# Designing a Minibinder for Programmed Cell Death Protein 6

The target is programmed cell death protein 6.

Target sequence: MAYYQQQQQQQQHRPPGNTMPDQSFLWNVFQRVDRDRSGVISDTELQQALSNGTWTPFNPATVNSIISMFDRDHKGGVNFNEFSGVWKYITDWQNIFRTYDRDNSGLIDKNELKQALSGFGYRLSEQFYDVLIKKFDRQRRGQVAFDDFIQCCIVLQRLTDVFRRYDTDQDGWIQVSYEQYLTMIFSVV

Starting binder: QKEVIIILPDQEDIEDEDERSYVRIWKDENGNIIIRPHPVDYSAVAEYFFLIFENLPEILEALQ

Every structure and binding outcome here comes from a computational prediction, not a measurement.

## The binder's strands and adjoining loop

The binder's Arg36 rests against target Trp173, while its Tyr22 has no lasting target contact. In the model, do Tyr22Ser and Arg36Glu together tighten or loosen the complex? They loosen it, and the starting design remains our baseline, the best so far. No reliable pose emerges to show which swap is responsible.

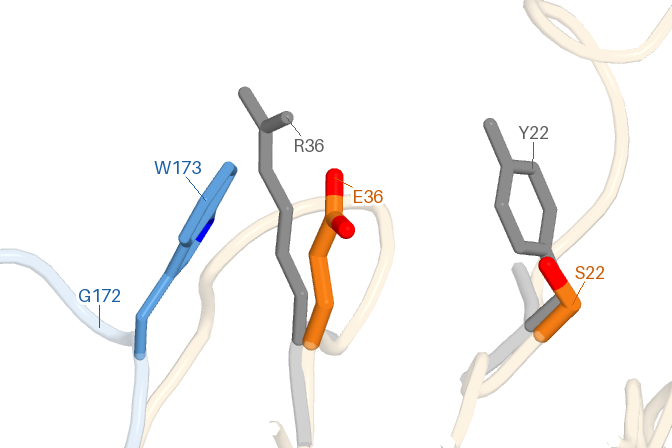
Arg36Glu and Tyr22Ser are shown with target Gly172 and Trp173, with old side chains gray, new ones orange and target residues blue. Throughout, dashed lines are the polar contacts of just the one model drawn; the discussion ignores those that don't recur across predictions.

In the binder's loop, Asp41 forms a salt bridge with target Arg123, and Ser43 bonds to that arginine backbone to backbone. Would Asp41Asn with Ser43Tyr make binding worse or better? Worse, by prediction. The pose is uncertain, but neutral asparagine cannot keep a salt bridge, and tyrosine may crowd the loop.

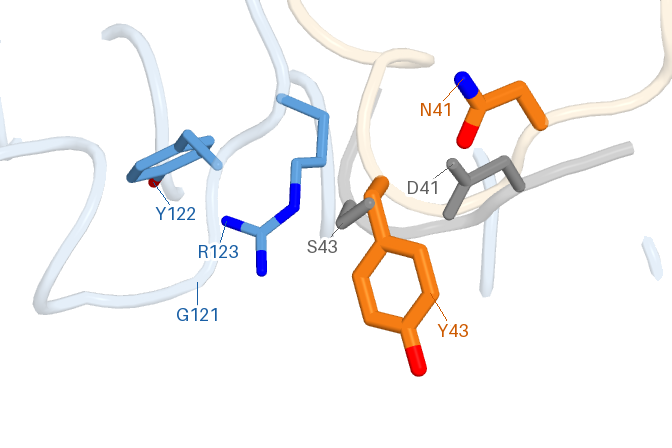
Ser43Tyr and Asp41Asn appear beside target Gly121, Tyr122 and Arg123.

## The binder's second helix and third strand

On the binder's helix, Val45 touches target Thr160 and Phe163, and Leu56 touches target Tyr181 and Ile185. Is predicted binding gained or reduced with Val45Thr and Leu56Ile? Greatly reduced, with no dependable pose. Threonine's hydroxyl may suit a greasy contact poorly, and isoleucine branches close to the backbone, which helices tolerate less well.

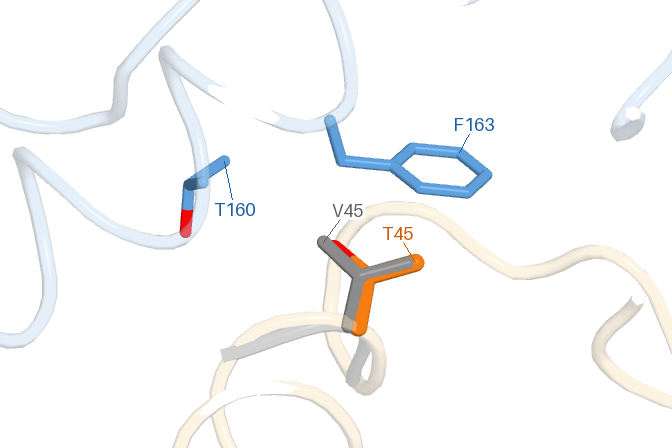
Val45Thr is shown with target Thr160 and Phe163.

The binder's strand residue Ile33 pairs backbones with target Val176 and leans on Tyr178 and Tyr181. Does Ile33Thr, combined with Val45Ile on the helix, improve or worsen modelled binding? It worsens it, leaving the binder's placement unclear. Lost hydrophobic packing at 33 or added bulk at 45 could be the cause.

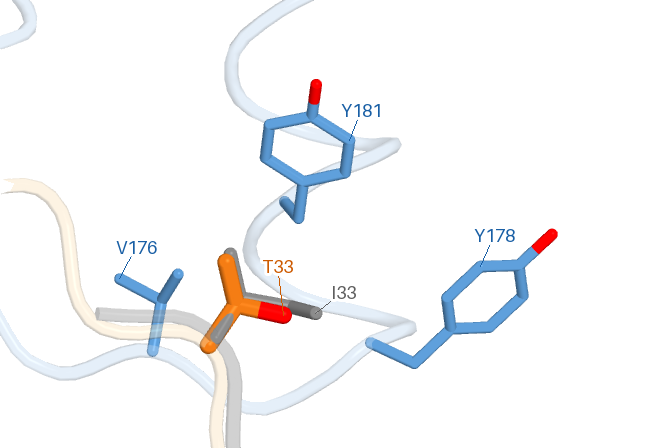
Ile33Thr appears with target Val176, Tyr178 and Tyr181.

The binder's Phe50 nestles among target Phe128, Val131, Lys135, Phe136 and Leu159, its Ile52 grazes Tyr181, and its Arg36 meets Trp173. What would you expect from Arg36Val, Phe50Glu and Ile52Phe? Expect far weaker binding. The model finds no convincing pose. Burying a charge at 50 is the likeliest cost, though this trial cannot isolate it.

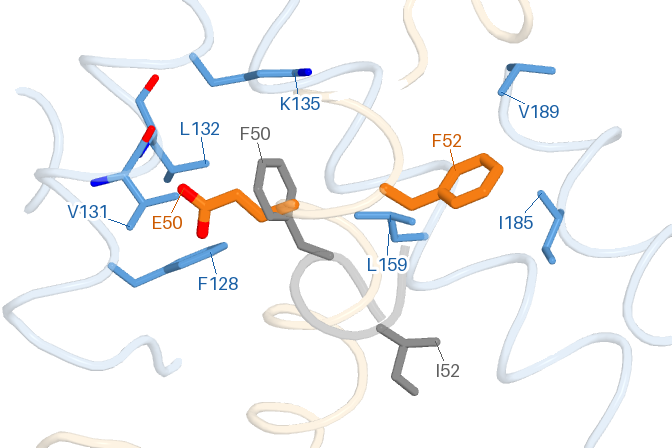
Phe50Glu and Ile52Phe are overlaid on the baseline pose near target Phe128, Lys135, Leu159 and Ile185.

The binder's Ile35 pairs backbones with target Ile174 and contacts Tyr181. Do Ile35Phe and Val45Thr tighten or loosen the modelled complex? They loosen it sharply, and the pose is unresolved. The ring may crowd the strand, but Val45Thr now features in two large losses and is also suspect.

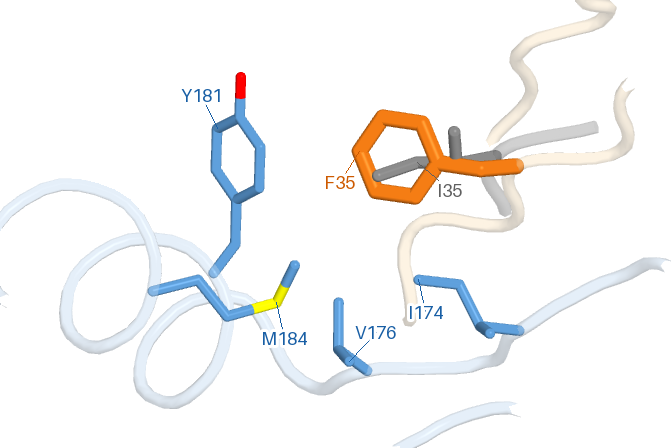
Ile35Phe is shown among target Ile174, Val176, Tyr181 and Met184.

The binder's Ile34 lies against target Gln175, and its helical Phe53 against Leu159, Ile185 and Val188. Would Ile34Glu with Phe53Leu make predicted binding worse or better? Better, and both swaps enter the baseline. Glu34 adds a hydrogen bond to Gln175, while Leu53 retains Ile185 and Val188. The binder's loop also gains contacts with target Gly172 and Tyr122. A polar partner plausibly suits glutamine, though either swap could drive the gain.

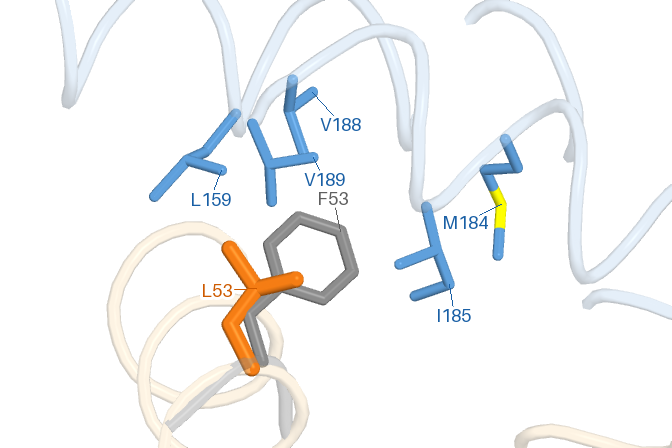
Phe53Leu appears with target Leu159, Ile185 and Val188.

Farther along the helix, the binder's Leu60 touches target Tyr178 and Tyr181, while its Arg36 still meets Trp173. Is computed binding gained or reduced with Arg36Ala and Leu60Asp? Gained, so both carry forward. Ala36 keeps the Trp173 contact, the binder's Trp26 joins it, and Asp60 only brushes Tyr181. Alanine may make room for Trp26; the contacts reveal no benefit from aspartate.

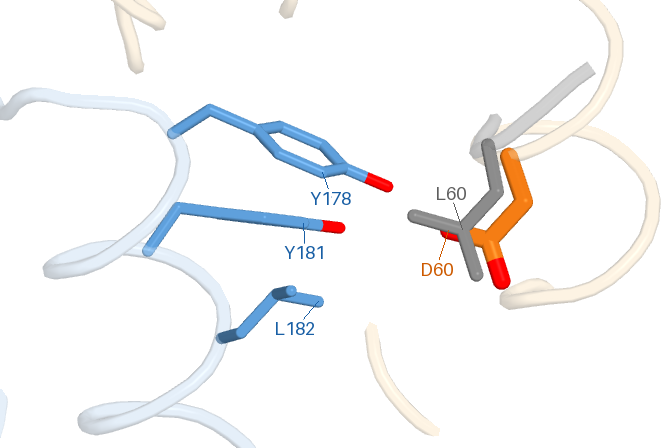
Leu60Asp is shown beside target Tyr178, Tyr181 and Leu182.

## The binder's loop and its flanking strands and helix

The binder's Ser43 now sits against target Tyr122 and Arg123, its Leu53 against Ile185 and Val188, and its Leu56 against Ile185. Can you tell whether Ser43Leu, Leu53His and Leu56Tyr improve or worsen predicted binding? They worsen it greatly. Without a trustworthy pose, we can only suspect crowding in the loop or a poor fit of more polar rings against hydrophobic partners.

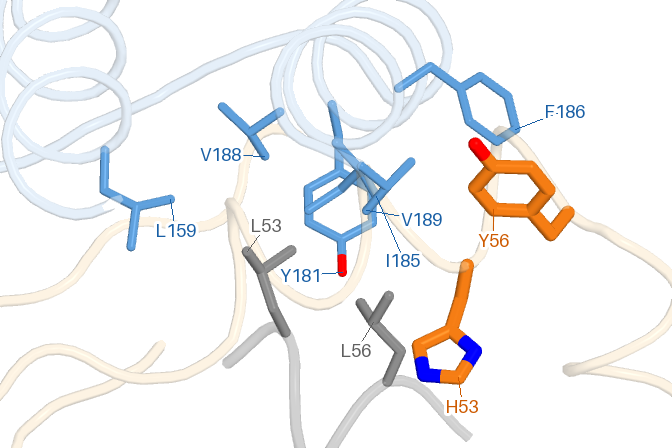
Leu53His and Leu56Tyr are overlaid on the baseline pose near target Tyr181, Ile185 and Val188.

The binder's Ala44 skims target Arg123, and its Leu56 holds Ile185. How does a variant with Ala44Gly and Leu56Ala fare against the baseline? It fares worse in the model. Gly44 still skims Arg123, but Ala56 scarcely reaches Ile185, and the binder's Tyr42 loses target Gly172. Thinner packing and a floppier loop could both contribute.

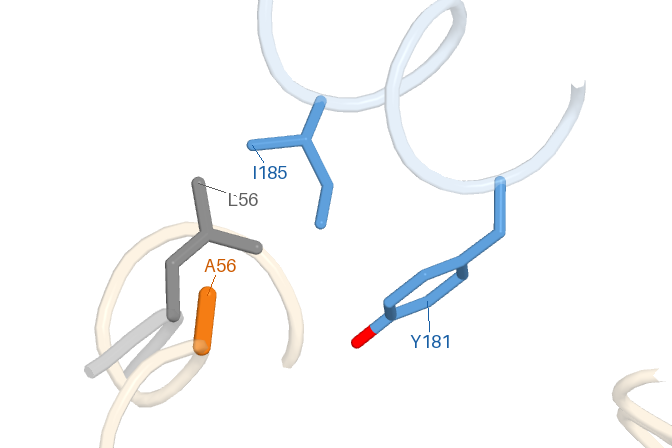
Leu56Ala appears with target Tyr181 and Ile185.

The binder's Pro37, in the third strand, touches target Phe163. What would you expect from Pro37Phe alone? Expect stronger binding; this becomes the baseline. Phe37 contacts both Phe163 and Ile174 and forms a backbone hydrogen bond with the latter. The pose shifts, and the binder's Asp10 trades target Gln127 for a salt bridge with Arg123. Phenylalanine probably helps by supplying more hydrophobic surface and the backbone NH that proline lacks.

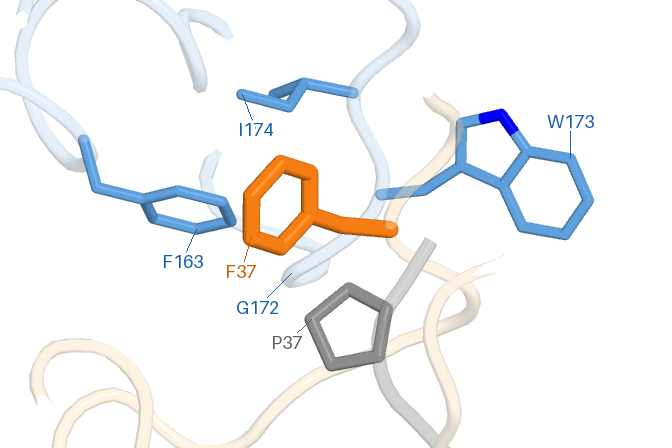
Pro37Phe is shown with target Phe163, Trp173 and Ile174.

The binder's Tyr22, in the second strand, still has no steady partner on the target. Does Tyr22Ser alone tighten or loosen the modelled complex? It loosens it. Ser22 finds no steady partner either, and the Asp10 salt bridge disappears. Direct contacts cannot explain this; perhaps tyrosine supports the binder's fold. So the first trial's loss need not have come from Arg36Glu.

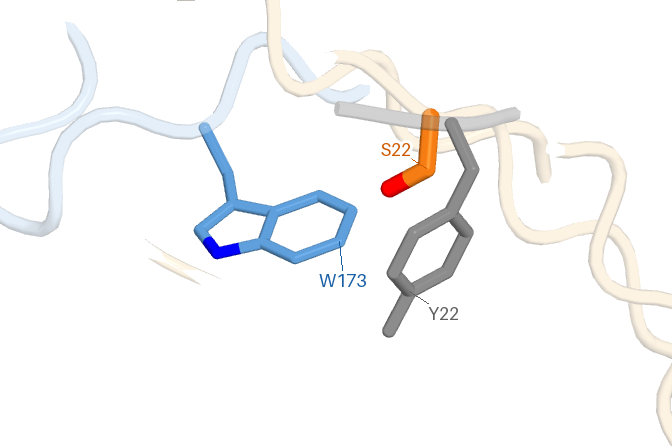
Tyr22Ser appears with target Trp173.

The binder's loop residue Pro39 rests on target Trp173, and its Phe50 now contacts Phe128, Phe136, Val155 and Leu159. Would Pro39Ala with Phe50Leu make binding worse or better? Neither: the prediction is about the same, and the baseline stays. Ala39 reaches target Phe163 and bonds to the Gly172 backbone, a bond the binder's Val40 loses. Leu50 keeps only Phe128 and Leu159. Gains and losses may cancel.

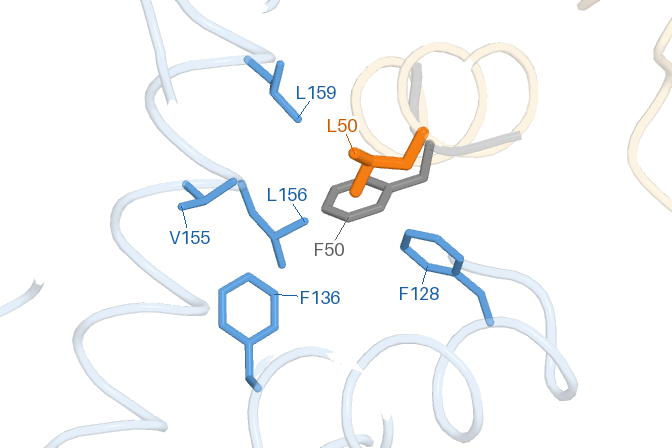
Phe50Leu is shown among target Phe128, Phe136, Val155 and Leu159.

The binder's Ala36 now touches target Gln175, its Pro39 meets Trp173, and its helical Glu54 pairs with Lys135. Is predicted binding gained or reduced with Ala36Arg, Pro39Gly and Glu54Asp? Gained, and all three join the baseline. Arg36 hydrogen-bonds to Gln175, Gly39 bonds to the target's Gly172 backbone, and Asp54 preserves the salt bridge. Arginine may suit the shifted pose, and glycine may free the loop, but neither is tested alone.

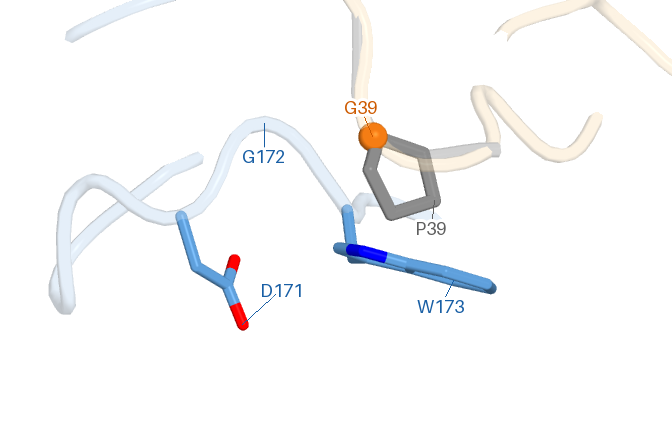
Pro39Gly appears beside target Asp171, Gly172 and Trp173.

## The contact face of the second helix

The binder's Glu47 hydrogen-bonds to target Ser125 and lies against Phe128, while its Leu53 touches Ile185 and bonds through its backbone to Tyr181. Do Glu47Gly and Leu53Val improve or worsen computed binding? They worsen it severely. Gly47 merely grazes target Leu124, and Val53 leans on Tyr181. The lost hydrogen bonds probably matter, and both replacements favor helices less.

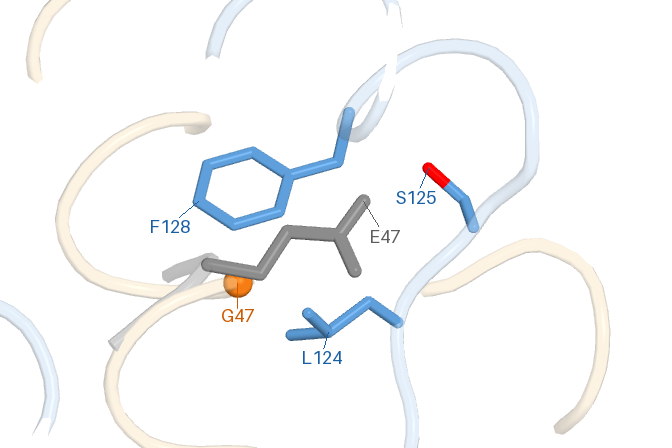
Glu47Gly is shown with target Leu124, Ser125 and Phe128.

The binder's Phe49 is surrounded by target Leu159, Val162, Phe163, Tyr181, Met184 and Ile185, and its Ile52 touches Tyr181. How do Phe49Tyr and Ile52Thr fare against the baseline? Far worse, the model predicts. Tyr49 hydrogen-bonds to the Ile185 backbone but keeps packing only with Leu159 and Ile185, while Thr52 shifts to Ile185. The added hydroxyl may stop the ring from seating fully, though threonine could share the blame.

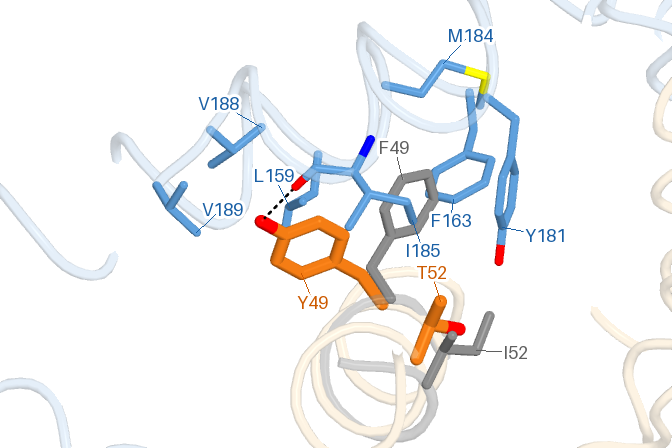
Phe49Tyr and Ile52Thr appear among target Leu159, Phe163, Tyr181 and Ile185.

## The whole interface

The best design carries Ile34Glu, Pro37Phe, Pro39Gly, Phe53Leu, Glu54Asp and Leu60Asp, with Arg36 restored. It is predicted to bind far better than the start, through a confidently modelled interface.

Final binder: QKEVIIILPDQEDIEDEDERSYVRIWKDENGNIEIRFHGVDYSAVAEYFFLILDNLPEIDEALQ

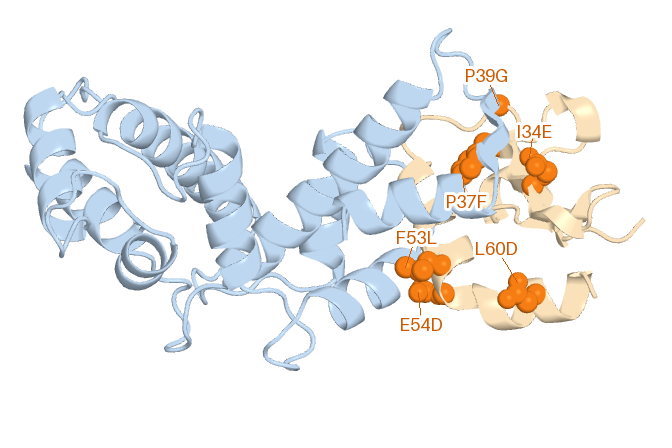
The final complex shows the target in pale blue and the binder in pale orange, with side chains that differ from the start as orange spheres.

So what does this target want? The predictions favor a binder strand whose positions 33, 35 and 37 pair backbones with target Tyr178, Val176 and Ile174 while offering hydrophobic side chains. Phenylalanine at 37 is the only gain traced to a single swap. Polar residues at binder positions 34 and 36 can engage target Gln175, and a small residue at 39 can bond to Gly172.

On the binder's helix, they favor phenylalanines at 49 and 50 around target Leu159, although leucine at 50 may be tolerated. They also favor leucines at 53 and 56, glutamate at 47 for target Ser125, and an acid at 54 for Lys135.

Mostly from combined swaps, the predictions argue against polar groups at binder positions 33, 45, 49 and 50, bulk at 43, and trimming 47 or 56. They also favor keeping Tyr22, since a residue can matter without steadily touching the target.